The target is the DNA-binding domain-containing protein of bacterial RNA polymerase sigma factor 54.

Target sequence: MVNKDGDEISTIEIKKTLKLIIESEDKAKPLSDIELSENLSNKGYKVARRTVSKYREQLDIPVARLRKELQ

Starting nanobody, numbered sequentially along the chain: EVQLVESGGGLVQPGGSLRLSCAASGFPFDKSAMSWVRQAPGKGLEWVADIMAIENRTYYVDSVKGRFTISRDNAKKSLYLQMNSLRAEDTAVYYCARNAYYRRGKLYFDHRGQGTLVTVSS

The predicted pose of the binder on its target:
Amino acid sequence: MVNKDGDEISTIEIKKTLKLIIESEDKAKPLSDIELSENLSNKGYKVARRTVSKYREQLDIPVARLRKELQ
Amino acid sequence: EVQLVESGGGLVQPGGSLRLSCAASGFPFDKSAMSWVRQAPGKGLEWVADIMAIENRTYYVDSVKGRFTISRDNAKKSLYLQMNSLRAEDTAVYYCARNAYYRRGKLYFDHRGQGTLVTVSS
């Protein structure tokens, strides 16, 4: 895979990483979109909360409140 | 119950290498994202590296990229950190942690071990 469209490759990698972070989260206390943005940034993906919200929706993943699982 | 036991720390000279190990029990290790985190003397906890359960994808804090390698052996329920080209600033207690993440600048995790001390000094 050759990256000729840097934005497209970055988006694919960011979405994959976002999905992995959410799959690993504590479902008793899911990460908000701003917290997801923070964790992406720590992994080298500097994306704003608004962009995280858009990518999460494109992946059909609900907001943190709707991901929360009670004990 | 969940147990994480780190080992492999010690005193090394700058430029040296160490391999840290973490023995895990009491949870489905092969389904868990695992992390190394560290605490330098007088400092807060810092995330160092992750290895995800899916595809064994790895992520590193910038300061260790190219020098440290995180790996896992699901059959042995073990997590490893190969540390090469060690520097004085790598001096810290290193913890094996399950599912480390940040919330508003503070590092959280489900469980961690008691840590293993790495000292890098001439």

All structures and outcomes here are computed predictions, and none has been checked by experiment.

## Variant 1: E55G

Binder Glu55, in CDR2, forms a salt bridge with target Lys16. Replacing it with glycine lowers predicted affinity, so the starting design remains the parent, the sequence on which the next variant is built. The variant has no reliable modelled pose, but glycine cannot supply the charge pair and may also loosen the loop.

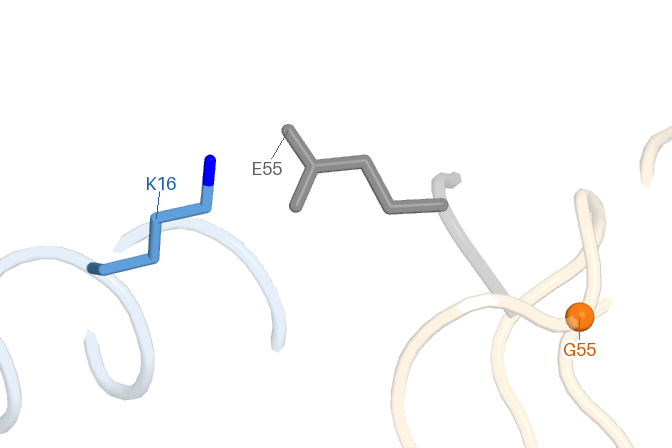
E55G, laid onto the parent's pose near target Lys16, with the old residue in gray, the new one in orange and the target in blue. In every panel, a dashed line is a polar contact in that particular model; some don't hold up in repeat predictions, and the text doesn't count them.

## Variant 2: M52I

Met52, also in CDR2, rests against Leu20 on a target helix. With isoleucine here, predicted affinity is lower and the mutation is dropped. The new contacts are uncertain. Both residues are hydrophobic, so the difficulty may be shape, since isoleucine branches close to the backbone.

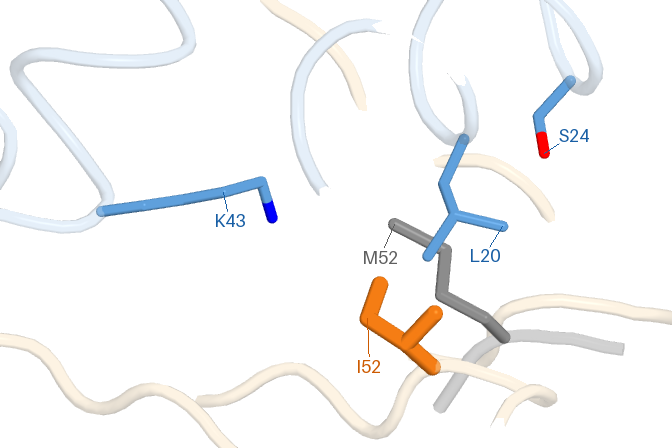
M52I with target Leu20, Ser24 and Lys43.

## Variant 3: I54L

Binder Ile54, another neighbour of target Leu20, becomes its isomer leucine. Predicted affinity is about the same, and the parent stays. Leu54 makes no consistent contact with the target, which suggests that the original contact contributes little.

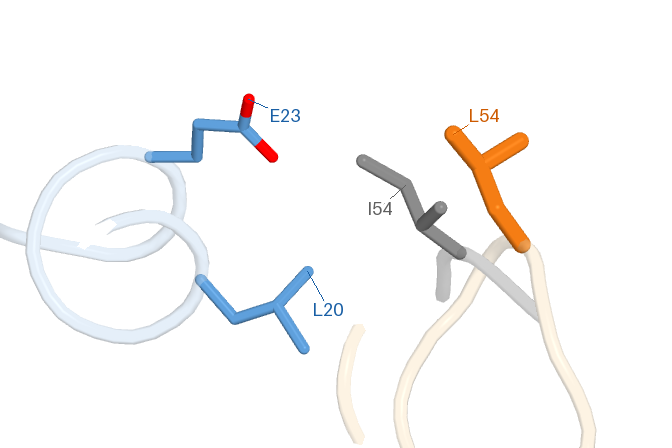
I54L with target Leu20 and Glu23.

## Variant 4: E55N and D110H

Two acidic binder residues change together: Glu55, which pairs with target Lys16, and Asp110 in CDR3, which has no stable target contact. The pair gives lower predicted affinity and is set aside. No dependable pose emerges. Loss of the salt bridge would fit both this result and E55G, although this variant cannot separate its two mutations.

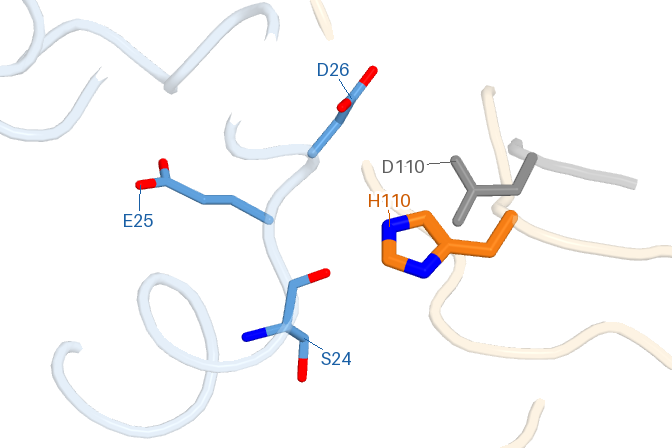
D110H with target Ser24, Glu25 and Asp26.

## Variant 5: R103L

Arg103 in CDR3 forms a salt bridge with target Glu35, hydrogen-bonds to the backbone of target Lys29 and Pro30, and lies against Lys29, Leu31 and Glu35. When leucine takes its place, predicted affinity is much lower, and arginine stays. The binding geometry is unresolved, but leucine offers only hydrocarbon, so the missing charge and hydrogen bonds are a likely cause.

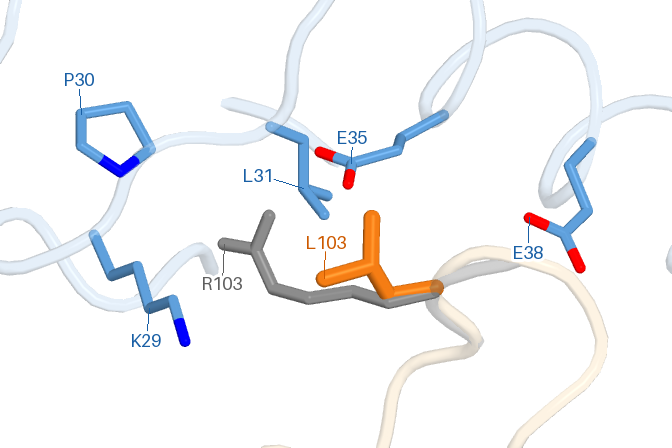
R103L, laid onto the parent's pose, with target Lys29, Pro30, Leu31 and Glu35.

## Variant 6: Y59R and G105S

Binder Tyr59 hydrogen-bonds to target Thr17 and sits against Thr17, Lys43 and Tyr45, while binder Gly105 makes a backbone hydrogen bond to target Glu38. Changing them to arginine and serine lowers predicted affinity sharply, and neither is kept. The complex cannot be modelled with confidence. Arginine might be repelled by target Lys43, or serine might disturb a backbone shape that suits glycine.

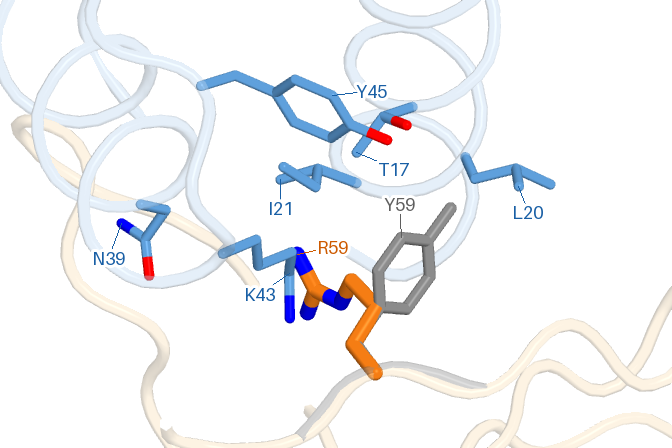
Y59R, laid onto the parent's pose, with target Thr17, Leu20, Lys43 and Tyr45.

## Variant 7: R104I

Isoleucine replaces Arg104 in CDR3, which has a salt bridge to target Glu35 and a backbone hydrogen bond to target Glu38. Predicted affinity is higher, and this variant becomes the parent. Ile104 keeps the backbone bond and packs against Glu35. Binder Arg103 already pairs with that glutamate, so a compact nonpolar neighbour may be worth more than a second flexible, charged one.

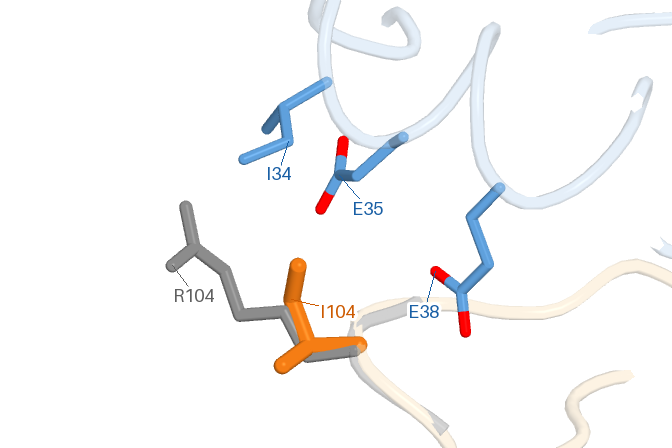
R104I with target Ile34, Glu35 and Glu38.

## Variant 8: I104E

Binder Ile104, lying against target Glu35 and bonded through its backbone to Glu38, now becomes glutamate. The result is much lower predicted affinity, so isoleucine is retained. There is no trustworthy pose to inspect, but repulsion is plausible when a negative charge is placed beside two target glutamates.

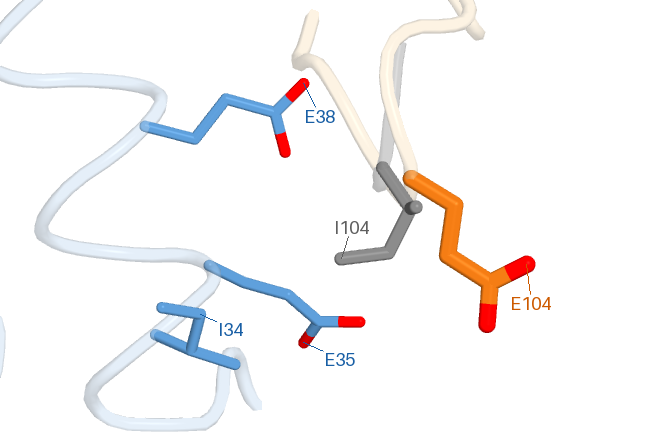
I104E with target Ile34, Glu35 and Glu38.

## Variant 9: Y102H

Tyr102 in CDR3 leans on target Glu38 and Asn42 and makes a backbone hydrogen bond to target Asn39. Histidine in its place lowers predicted affinity and is not carried forward. His102 preserves these contacts and adds a hydrogen bond to Asn42, but binder Ile104 loses its packing against target Glu35. The smaller ring may shift the loop, costing more than the added bond returns.

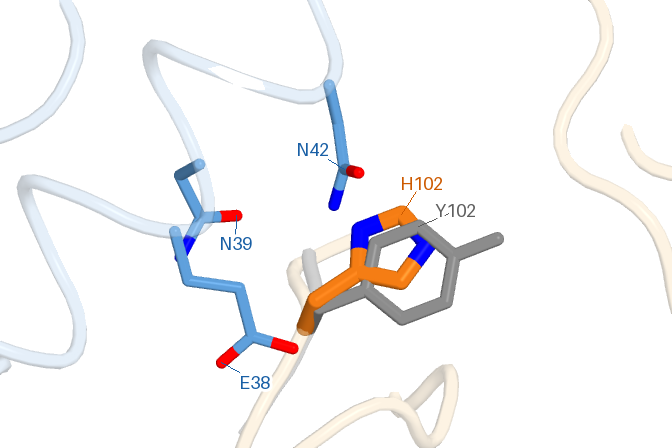
Y102H with target Glu38, Asn39 and Asn42.

## Variant 10: R103I

In the current parent, binder Arg103 still pairs with target Glu35, touches Leu31 and bonds to the backbone of Lys29, close to that lysine's positive charge. With isoleucine, predicted affinity is far lower, and the parent is unchanged. As with leucine, the pose is uncertain. The two results suggest that this position needs arginine's reach and polar tip, even though isoleucine suits the position next door.

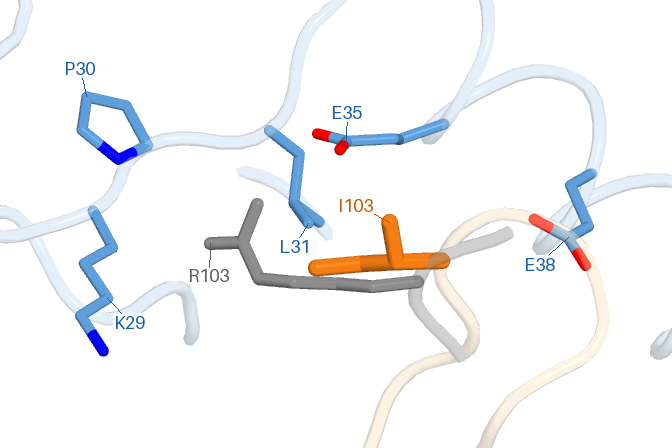
R103I with target Lys29, Pro30, Leu31 and Glu35.

## Variant 11: M52F and D110H

Binder Met52, touching only target Leu20, becomes phenylalanine, and binder Asp110, with no lasting target contact, becomes histidine. Together they give higher predicted affinity, and both enter the parent. Phe52 spreads across target Leu20, Ile21 and Ser24, while His110 just grazes target Ser24 and Asp26. Broader hydrophobic packing could help, as could removing a negative charge near Asp26, but the gain cannot be assigned to either mutation.

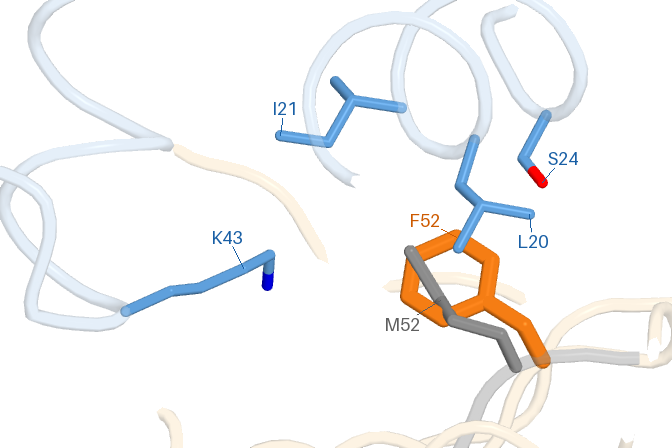
M52F with target Leu20, Ile21, Ser24 and Lys43.

## Variant 12: F52G and H110E

Glycine replaces binder Phe52, which covers target Leu20, Ile21 and Ser24, and glutamate replaces binder His110, which brushes target Ser24 and Asp26. Predicted affinity is much lower, so both are discarded. The variant cannot be placed reliably on the target. Glycine probably leaves a hole over the hydrophobic patch, and glutamate may repel Asp26; either or both could be responsible.

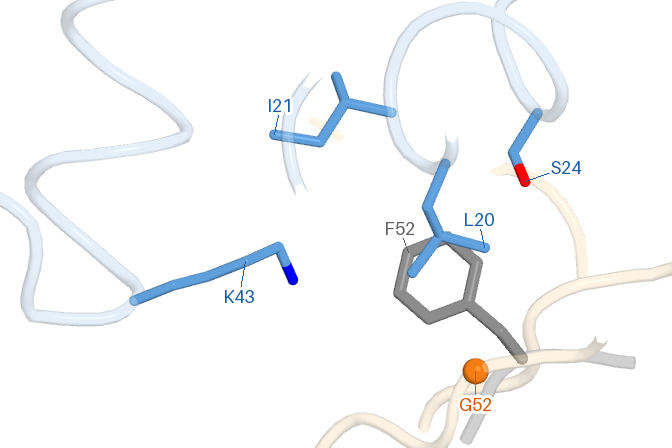
F52G with target Leu20, Ile21, Ser24 and Lys43.

## Variant 13: Y101I

Tyr101 in CDR3 contacts target Leu31, a loop residue. Exchanging it for isoleucine raises predicted affinity, making this the new parent. Ile101 touches both Leu31 and target Asn39, and binder Phe52 now also reaches target Lys43. The smaller side chain may let the two surfaces settle closer together.

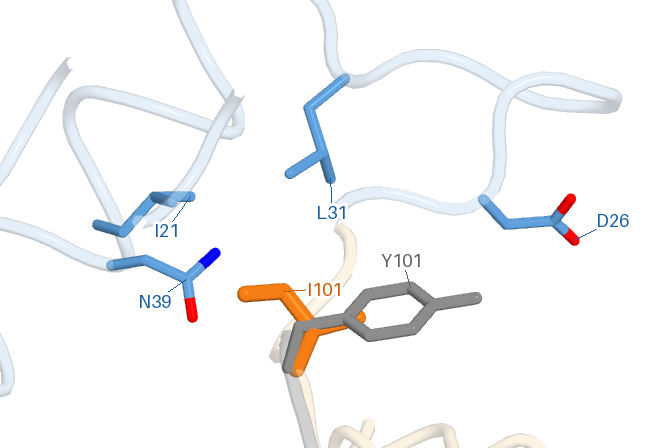
Y101I with target Ile21, Asp26, Leu31 and Asn39.

## Variant 14: F52L and R57D

Binder Phe52 contacts target Leu20, Ile21, Ser24 and Lys43. Binder Arg57 forms a salt bridge with target Glu13 and lies along Leu20 and the like-charged Lys16. With leucine and aspartate in their respective places, predicted affinity is far lower, and the parent stands.

Leu52 reaches only Leu20. Asp57 still touches Leu20 but pairs with Lys16 instead of Glu13, and binder Asn99 loses its hydrogen bond to the backbone of target Ser24. The new salt bridge apparently cannot offset these losses, though each mutation's share is unknown.

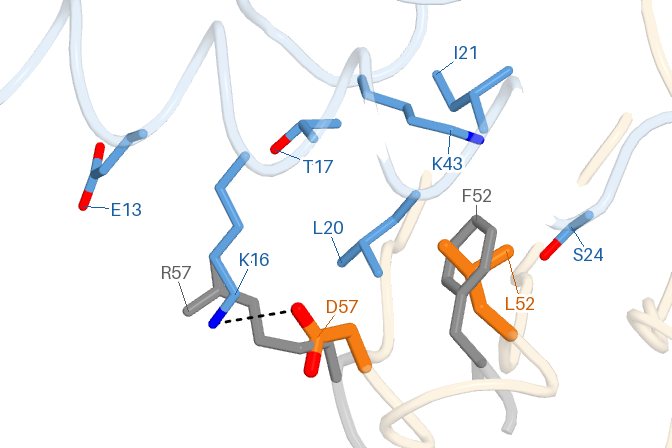
F52L and R57D with target Glu13, Lys16, Leu20, Ile21, Ser24 and Lys43.

## Variant 15: F52M

Binder Phe52, against target Leu20, Ile21, Ser24 and Lys43, returns to methionine. Predicted affinity is essentially unchanged, and the parent keeps phenylalanine. Met52 touches only Leu20, so the ring's extra contacts seem dispensable here. This hints that the loss in variant 14 owes more to R57D, or to leucine's shape, than to reduced coverage alone.

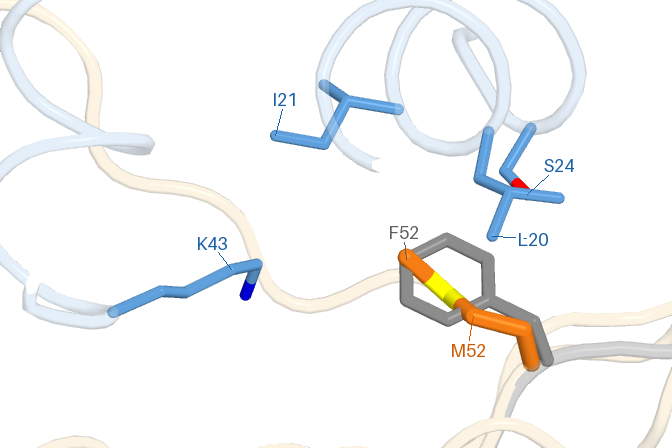
F52M with target Leu20, Ile21, Ser24 and Lys43.

## Variant 16: H110G

Binder His110, now resting on target Asp26, is cut back to glycine. Predicted affinity stays about level, and histidine is retained. Gly110 has no persistent target contact, so the histidine contact appears to matter little. With F52M also neutral, the contacts do not explain the gain in variant 11, although removal of Asp110 remains a possible cause.

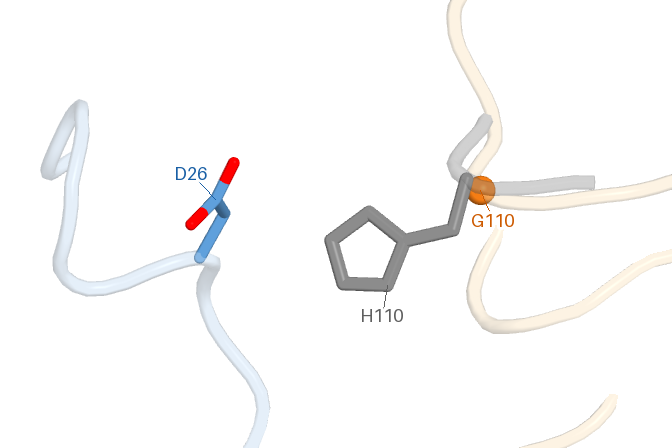
H110G with target Asp26.

## What this target wants from a binder

The best design is variant 13, which carries M52F, Y101I, R104I and D110H. Its predicted affinity is much higher than that of the start, and its interface is modelled with confidence.

Final sequence: EVQLVESGGGLVQPGGSLRLSCAASGFPFDKSAMSWVRQAPGKGLEWVADIFAIENRTYYVDSVKGRFTISRDNAKKSLYLQMNSLRAEDTAVYYCARNAIYRIGKLYFHHRGQGTLVTVSS

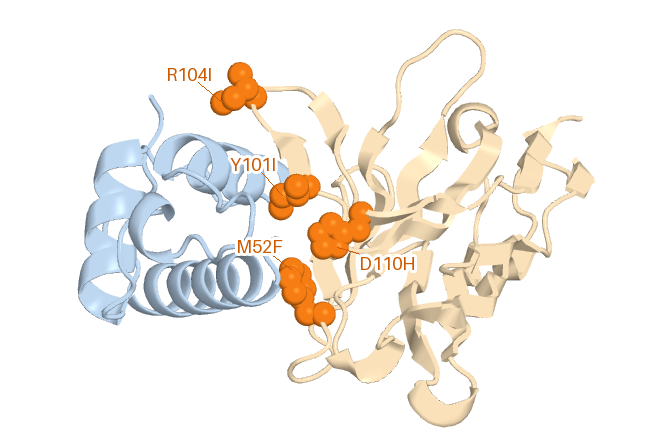
The final complex, with the target in pale blue, the binder in pale orange and the side chains that differ from the start as orange spheres.

In CDR2, the predictions favor phenylalanine or methionine at position 52, over target Leu20, with isoleucine or leucine at 54. Polar partners surround this patch in the best model: binder Asp50 pairs with target Lys43, binder Arg57 with target Glu13, and binder Tyr59 with target Thr17. Binder Glu55 is also preferred, although its salt bridge is not among the final contacts.

In CDR3, they favor arginine at 103 to link target Glu35 with the backbone of Lys29, tyrosine at 102, and isoleucine at 101 and 104. Hydrogen bonds from the binder backbone at 102, 104 and 105 hold the loop against target Glu38 and Asn39, and binder Asn99 bonds to target Ser24. Binder position 110 accepts histidine or glycine.

The predictions argue against an aliphatic residue at binder position 103, a negative charge at 104, histidine at 102, isoleucine at 52 and glycine at 55. They also disfavor Y59R with G105S, F52G with H110E, and F52L with R57D, each judged only as a pair.